Side-chain edits at the interface between an antibody Fv and a KTSC domain

The starting design was an antibody Fv that sat across a helical face of its target, a KTSC domain-containing protein from Betaproteobacteria, and reached the adjoining loops and strands. All structures and outcomes described here were computed, and none was checked by experiment.

Target sequence: MEMRPMNGGNLKAAGYDERTRKLVIELTSGTFEYSGVSPEIWRRLASATSPWSYFRDNVDEEFVAKRVR

Starting design: VH: QVQLVQSGAEVKKPGSSVKVSCKASGYTFSKNDYHWVRQAPGQGLEWIGVIYLSDDKIAYNQKFKGRATITADKSTSTAYMELSSLRSEDTAVYYCARVSWTSVGARGAMDVWGQGTLVTVSS VL: QIQLTQSPSSLSASVGDRVTITCSASSSVNALYWYQQKPGKAPKAWIYKTSNLASGVPSRFSGSGSGTDYTLTISSLQPEDFATYYCQQSRKGVVTFGGGTKVEIK

Computed backbone of the complex, before any changes:
Amino acid sequence: MEMRPMNGGNLKAAGYDERTRKLVIELTSGTFEYSGVSPEIWRRLASATSPWSYFRDNVDEEFVAKRVR
Amino acid sequence: QVQLVQSGAEVKKPGSSVKVSCKASGYTFSKNDYHWVRQAPGQGLEWIGVIYLSDDKIAYNQKFKGRATITADKSTSTAYMELSSLRSEDTAVYYCARVSWTSVGARGAMDVWGQGTLVTVSS
Amino acid sequence: QIQLTQSPSSLSASVGDRVTITCSASSSVNALYWYQQKPGKAPKAWIYKTSNLASGVPSRFSGSGSGTDYTLTISSLQPEDFATYYCQQSRKGVVTFGGGTKVEIK
Repeated sequence: MEMRPMNGGNLKAAGYDERTRKLVIELTSGTFEYSGVSPEIWRRLASATSPWSYFRDNVDEEFVAKRVR
Repeated sequence: QVQLVQSGAEVKKPGSSVKVSCKASGYTFSKNDYHWVRQAPGQGLEWIGVIYLSDDKIAYNQKFKGRATITADKSTSTAYMELSSLRSEDTAVYYCARVSWTSVGARGAMDVWGQGTLVTVSS
Repeated sequence: QIQLTQSPSSLSASVGDRVTITCSASSSVNALYWYQQKPGKAPKAWIYKTSNLASGVPSRFSGSGSGTDYTLTISSLQPEDFATYYCQQSRKGVVTFGGGTKVEIK
């Protein structure tokens, strides 16, 4: 999975795999995998003016998260 | 030591405003979210709103939109909540609380709370 | 916004009893948080992300659930567990709390 650097808040980088619908989020506090994420949400996150606020409001607590290494 | 210290108790008349302060110490203020929560006597917890200091965004419980104003001053590590047009029903203990982002669950709980500020609204 | 209904609103139990508190959401959530509050004190974070114990919380506490139905369980009630417990959710950035469950020791 290719990780893109992100600008904003606690969000360092994100990557998405459309085949598995998994979104990987690198925060300053750790790396988390979100399951069942649509390509639309990824597209909006990747193009957001504020990726941190988009993640906080539309991804976290909206999908099941799992810590990954 | 990580803590949030709030301003002292206030007695207010109906129709006035109150501004409660919440000063952070022992950690980096600007990486966290600061929630305001109140508790009327004998009642449960009621969320007022939050300021997200990492991107300076603010959200309010719809019930308080138009009356509550949440701000922060990064130079003094202090969050503020102002409630206008006070009524007797606004008598409560007002808390500030921090949310940090954890290594276990991404978003953490409100893990540090201020001591509370009693606001009494009476004529 | 998502309403949280706690049950029971209060209970009395003996030291050593197994105690279960429920929190039901009006629509599905993906994580639930629990707070303990003692009289005259601010709430304390107790359980976060459904099942993770906050620092210093005794292992007799556990949390579980998914979707709309969540529980906090005390496997063997102790005198220091006398408190009110609140659940909380934050889906879509809107925070709501349950009405609280007051736990009394007989």

Residues are numbered sequentially along each chain, without an antibody numbering scheme. In CDR-H3, heavy-chain Trp101 lay against target Trp52, Phe55, Arg56 and Asp60, while heavy-chain Arg107 paired with target Asp60. In CDR-H2, heavy-chain Tyr52 and Asp55 engaged target Arg56. The light chain faced the target's acidic run of Asp60, Glu61 and Glu62, forming salt bridges through light-chain Lys49 and Arg91. Each step edited the template, meaning the best design up to that point.

Step 1 combined heavy-chain Lys31Arg in CDR-H1 with light-chain Ala31Ser in CDR-L1, whose original residues only grazed target Asn10 and Glu61, respectively. The pair was predicted to improve binding and entered the template. The arginine hydrogen-bonded to target Gly9 and Asn10, and the serine to the Glu61 backbone. These bonds probably outweighed the arginine's proximity to the positive target Lys12.

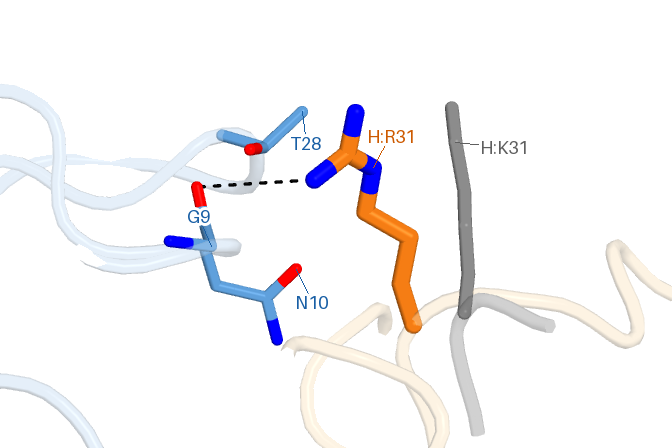
Heavy-chain Lys31Arg, with the old side chain gray, the new one orange, and target Gly9, Asn10 and Thr28 blue. These views use one predicted model apiece and draw its polar contacts as dashes; the text follows the consensus of the predictions, so the two can differ.

Step 2 made heavy-chain Asp33Glu and Ser54Phe. The aspartate had brushed target Arg56, while the serine had hydrogen-bonded to target Asn10 and touched Trp52. The edits were predicted to weaken binding and were dropped. The glutamate formed a salt bridge with target Arg56 and the phenylalanine lay along target Asn7 to Gly9, but hydrogen bonds lost at Asn10 and from the light chain may have cost more.

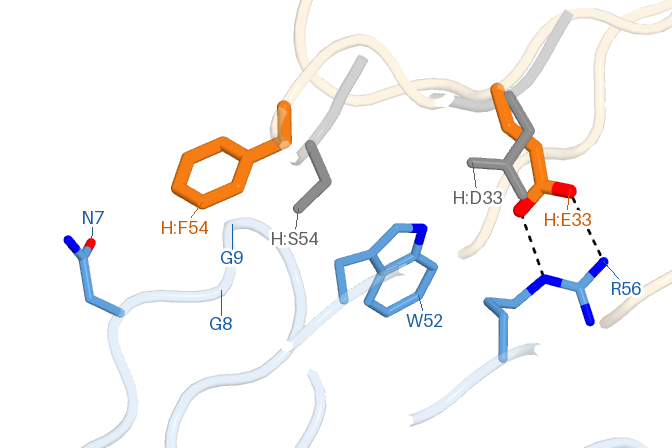
Heavy-chain Ser54Phe and Asp33Glu near target Asn7 to Gly9, Trp52 and Arg56, with the old binder overlaid on the new pose.

Step 3 introduced heavy-chain Tyr52Asp, Thr102Tyr and Arg107Leu. On the target, the tyrosine had rested against Arg56, the threonine had skimmed Ser29, and the arginine had contacted Phe32 and Asp60. This set was predicted to impair binding greatly, so the template stood. In a shifted pose, the aspartate paired with target Arg56, the new tyrosine met Thr28, and the leucine met Leu27 and Phe32. Losing both aromatic packing and the arginine's salt bridge may have been responsible.

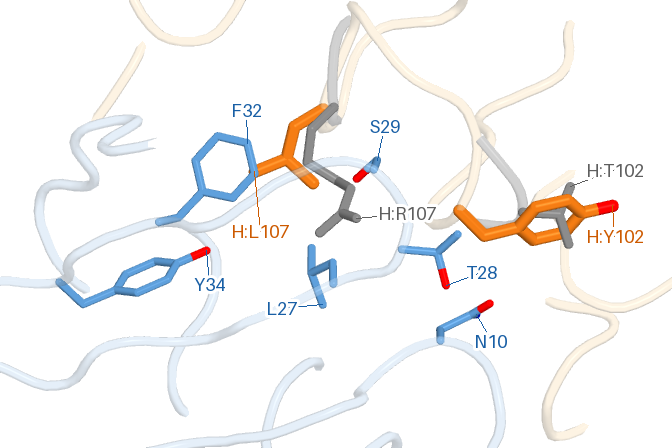
Heavy-chain Arg107Leu and Thr102Tyr near target Leu27, Thr28, Ser29 and Phe32, with the old binder overlaid on the new pose.

In step 4, light-chain Asn30Ser and Ser31Asp replaced residues that hydrogen-bonded to target Glu62 and the Glu61 backbone, respectively. Predicted to weaken binding, they were discarded. The new serine took over the backbone bond, but the aspartate found no lasting partner, and its charge probably suited this acidic surface poorly.

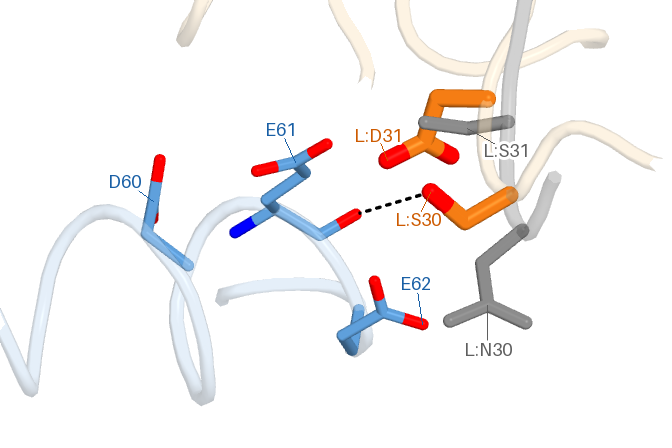
Light-chain Asn30Ser and Ser31Asp beside target Asp60, Glu61 and Glu62.

Step 5 paired heavy-chain Val104Pro with light-chain Ser90Arg in CDR-L3. The valine had lightly touched target Phe32 and Arg67, and the serine had hydrogen-bonded to target Glu61. The combination was predicted to impair binding and was not kept. Although the arginine formed a salt bridge with Glu61, the proline made no stable contact and CDR-H2 lost contacts with target Asn10 and Trp52. Proline may have constrained CDR-H3 unfavorably.

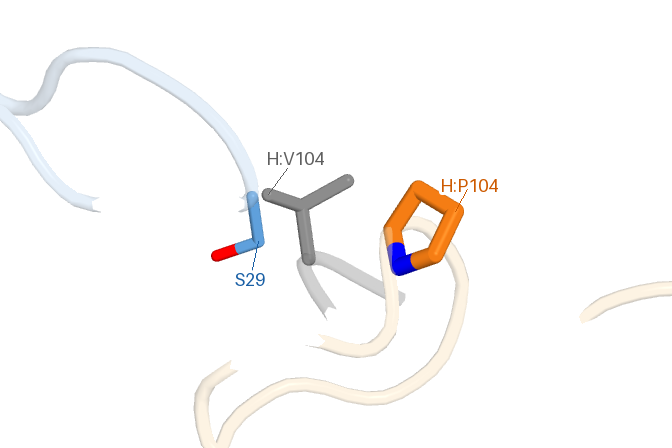
Heavy-chain Val104Pro near target Ser29, with the old binder overlaid on the new pose.

Step 6 tried heavy-chain Arg107Leu with light-chain Ser90Thr, replacing the arginine at target Phe32 and Asp60 and the serine bonded to target Glu61. These edits were predicted to weaken binding and were set aside. The pose shifted, with leucine against target Phe32 and threonine against Glu61. This modest packing apparently did not repay the lost salt bridge and hydrogen bonds.

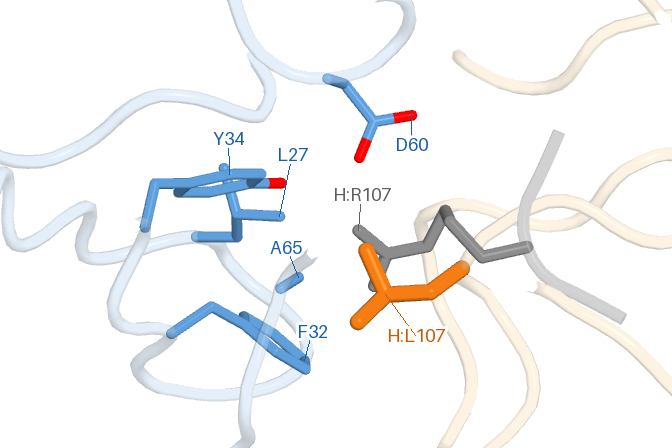
Heavy-chain Arg107Leu among target Leu27, Phe32, Tyr34, Asp60 and Ala65.

Step 7 brought together heavy-chain Ser54Phe, heavy-chain Arg107Phe and light-chain Ser90Lys. The outgoing residues had contacted, in turn, target Asn10 and Trp52, Phe32 and Asp60, and Glu61. The trio was predicted to strengthen binding and was carried forward. As the pose moved, heavy-chain Phe54 covered target Gly8, Gly9 and Trp52, heavy-chain Phe107 settled against target Leu27, Phe32 and Phe55, and light-chain Lys90 formed a salt bridge with target Glu61. An aromatic ring plausibly filled the hydrophobic patch better than leucine had, although no single edit could be credited.

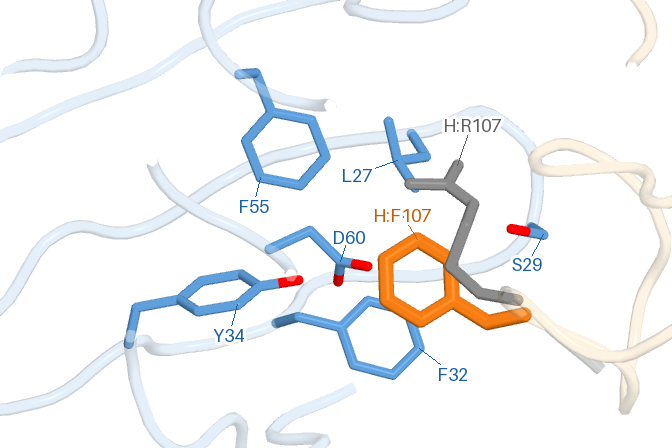
Heavy-chain Arg107Phe among target Leu27, Phe32, Tyr34, Phe55 and Asp60, with the old binder overlaid on the new pose.

Step 8 made heavy-chain Asp33Glu with light-chain Val29Ser and Arg91Lys. Of the original residues, only the arginine had a steady contact, a salt bridge with target Glu62. The edits were predicted to impair binding severely and were rejected. The lysine scarcely reached target Glu61 and Glu62, the glutamate grazed target Arg56, and the serine made no steady contact. The lost salt bridge probably contributed, as may the loss of the bond from light-chain Asn30 to the target Glu61 backbone.

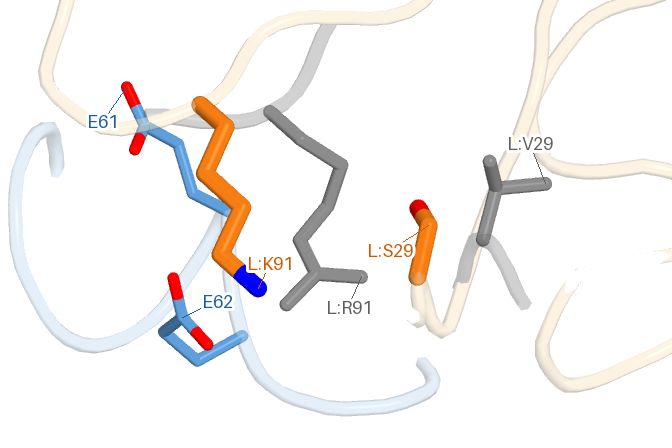
Light-chain Arg91Lys and Val29Ser beside target Glu61 and Glu62.

In step 9, heavy-chain Phe54Tyr and light-chain Lys90Tyr altered the ring on target Gly8, Gly9 and Trp52 and the lysine paired with target Glu61. Together they were predicted to weaken binding sharply, leaving the template unchanged. Both tyrosines kept their predecessors' packing partners, so the missing charge opposite Glu61 seemed the likelier cause.

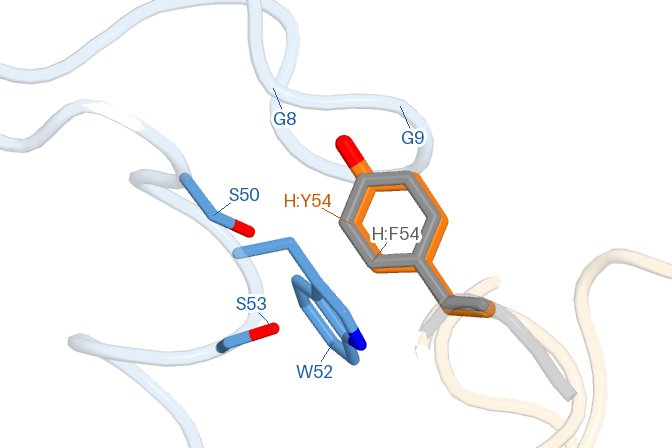
Heavy-chain Phe54Tyr near target Gly8, Gly9 and Trp52.

Step 10 combined heavy-chain Phe54Pro, removing that same ring, with light-chain Gly93Ala, where the backbone bonded to target Glu61. The pair was predicted to impair binding and was dropped. Alanine preserved the backbone bond, whereas proline lost hold of the target, suggesting that the ring's packing mattered.

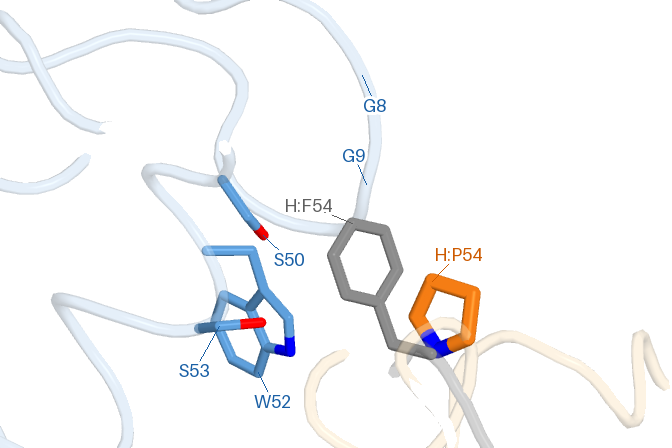
Heavy-chain Phe54Pro with target Gly8, Gly9 and Trp52.

Step 11 exchanged two arginines through heavy-chain Arg31His and light-chain Arg91Tyr. The former had contacted target Gly9 and Asn10, and the latter had paired with target Glu62. The exchange was predicted to weaken binding and was not retained. Both replacements made only glancing contacts, probably for want of arginine's reach and, at Glu62, its charge.

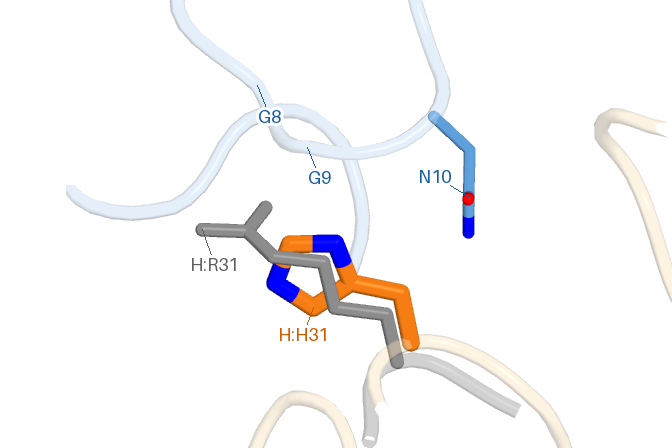
Heavy-chain Arg31His beside target Gly8, Gly9 and Asn10.

Step 12 introduced heavy-chain Ser103Ala and light-chain Leu32Phe. The serine had skimmed target Ser29, and the leucine had no steady target contact. These edits were predicted to improve binding and joined the template. Neither gained a contact, although light-chain Ser31 acquired a hydrogen bond to the target Asp60 backbone. The contacts at the edited positions did not explain the result, which may have reflected a change in loop shape.

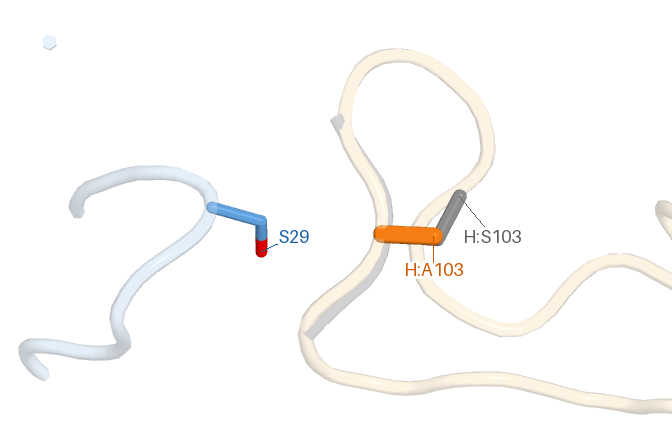
Heavy-chain Ser103Ala beside target Ser29.

Step 13 made heavy-chain Tyr52Asp and Lys57Arg. The tyrosine had lain against target Arg56, and the lysine had paired with target Asp57. Predicted to impair binding greatly, the edits were discarded. The arginine behaved much like the lysine, while the aspartate formed a salt bridge with target Arg56. As in step 3, a charge pair seemed a poor substitute for the tyrosine ring, perhaps because partly burying a carboxylate is costly.

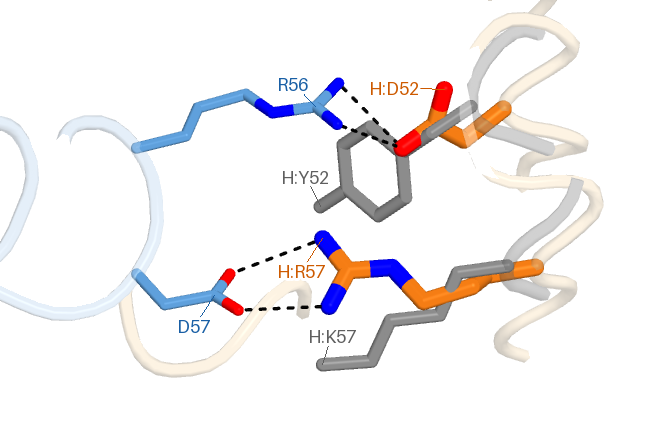
Heavy-chain Lys57Arg and Tyr52Asp beside target Arg56 and Asp57.

In step 14, heavy-chain Val99Asp and light-chain Val29Ser replaced two valines with no stable target contact. The change was predicted to weaken binding drastically, and the template stood. Neither new residue engaged the target, but heavy-chain Thr102 and light-chain Asn30 lost contacts. The valines may have supported their loops from within, a role that polar side chains fill badly.

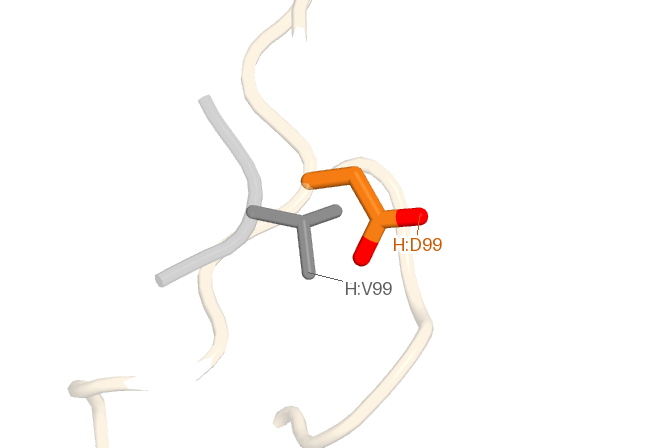
Heavy-chain Val99Asp, with no target residue near enough to be drawn.

Step 15 applied light-chain Val29Ser and Arg91Lys, again replacing the noncontacting valine and the partner of target Glu62. This pair was predicted to impair binding and was rejected. The serine bonded to the target Glu61 backbone, but the salt bridge disappeared and light-chain Asn30 and Ser31 lost bonds to the target backbone, probably a net loss.

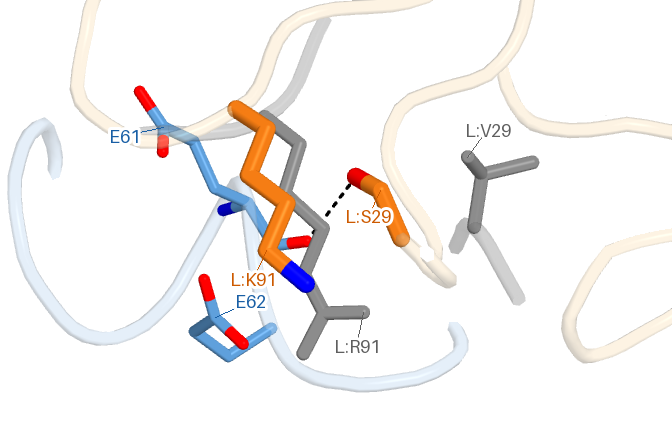
Light-chain Arg91Lys and Val29Ser near target Glu61 and Glu62.

Step 16 coupled heavy-chain Asp33Glu with light-chain Val29Ser, at positions lacking steady target contact. The edits were predicted to weaken binding severely and were not kept. Both new residues stayed off the target, while light-chain Asn30 and Ser31 again lost hydrogen bonds. That suggested a disturbed CDR-L1 but did not explain the size of the effect.

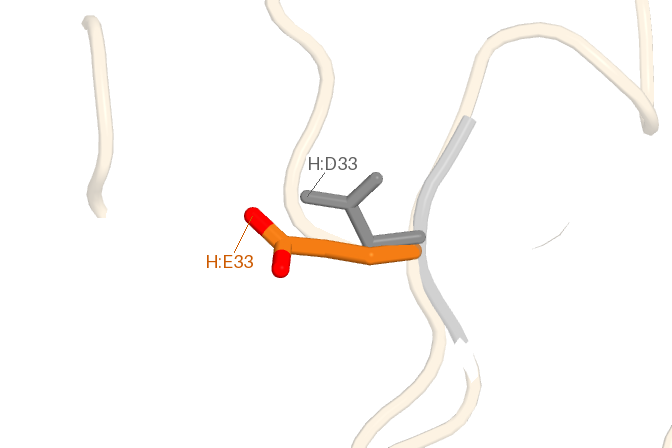
Heavy-chain Asp33Glu, with no target residue close enough to appear.

Step 17 joined light-chain Val29Ser to light-chain Gly93Ser, changing the same valine and the glycine whose backbone bonded to target Glu61. The combination was predicted to impair binding and was set aside. That bond survived, and position 29 still had no steady contact, but the same CDR-L1 bonds were lost, again pointing to an indirect effect.

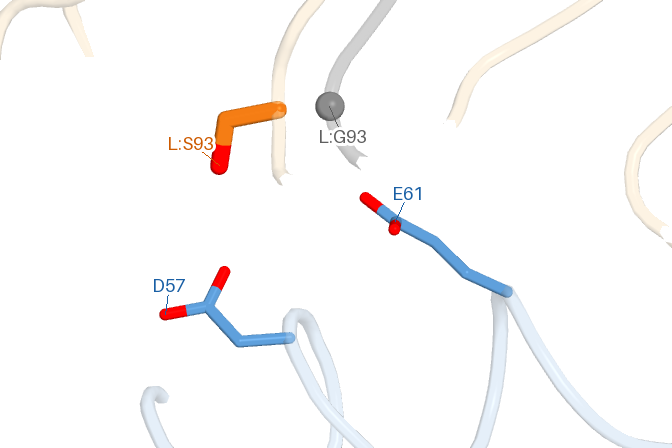
Light-chain Gly93Ser near target Asp57 and Glu61.

Step 18 repeated heavy-chain Asp33Glu with light-chain Val29Ser and Arg91Lys on the current template, where only the arginine of these residues held the target, at Glu62. The set was predicted to weaken binding greatly and was dropped. All three replacements merely grazed the target, and the salt bridge was lost. Comparison with step 15 suggested that heavy-chain Asp33Glu added its own penalty, for reasons the contacts left unclear.

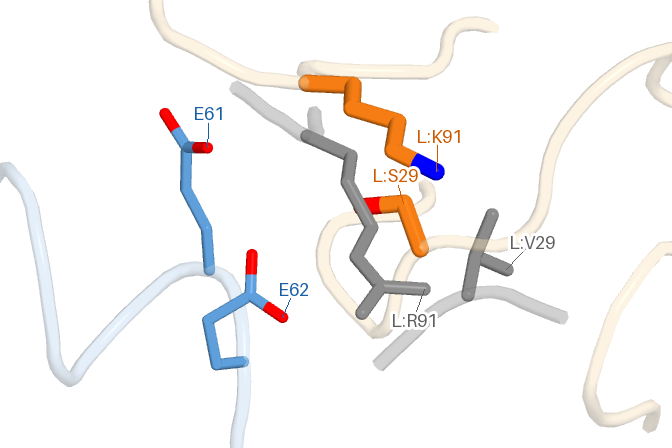
Light-chain Arg91Lys and Val29Ser with target Glu61 and Glu62.

The best design overall was the template from step 12. It carried heavy-chain Lys31Arg, Ser54Phe, Ser103Ala and Arg107Phe with light-chain Ala31Ser, Leu32Phe and Ser90Lys. Together these were predicted to strengthen binding greatly over the start, and the interface was modelled with confidence.

Final design: VH: QVQLVQSGAEVKKPGSSVKVSCKASGYTFSRNDYHWVRQAPGQGLEWIGVIYLFDDKIAYNQKFKGRATITADKSTSTAYMELSSLRSEDTAVYYCARVSWTAVGAFGAMDVWGQGTLVTVSS VL: QIQLTQSPSSLSASVGDRVTITCSASSSVNSFYWYQQKPGKAPKAWIYKTSNLASGVPSRFSGSGSGTDYTLTISSLQPEDFATYYCQQKRKGVVTFGGGTKVEIK

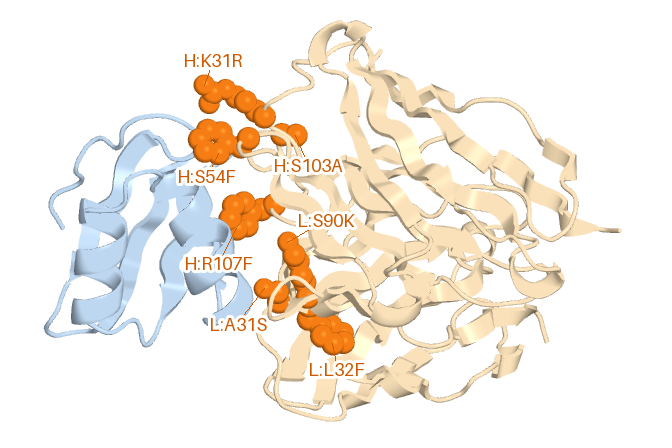
The whole final complex, with the target pale blue, the binder pale orange, and side chains that differ from the start as orange spheres.

Against this target, the predictions favored aromatic packing from the heavy chain: Phe107 on target Leu27, Phe32, Tyr34 and Phe55; Trp101 on target Asn10, Trp52 and Asp60; Phe54 on target Gly9 and Trp52; and Tyr52 on target Arg56. Around these rings, heavy-chain Arg31 bonded to the target Gly9 backbone, and heavy-chain Asp55 and Lys57 paired with target Arg56 and Asp57. From the light chain they favored positive charge, with Lys49, Lys90 and Arg91 meeting target Asp60, Glu61 and Glu62, and neutral hydrogen-bonding residues, light-chain Asn30 and Ser31, along the backbone of that acidic run.

Although edits were always tried in groups, the predictions disfavored designs with aspartate at heavy-chain 52 or light-chain 31, leucine at heavy-chain 107, proline at heavy-chain 54 or 104, or replacements for light-chain Lys90 and Arg91. They also favored keeping heavy-chain Asp33, heavy-chain Val99 and light-chain Val29, which had little or no target contact but may have held the binding loops in shape.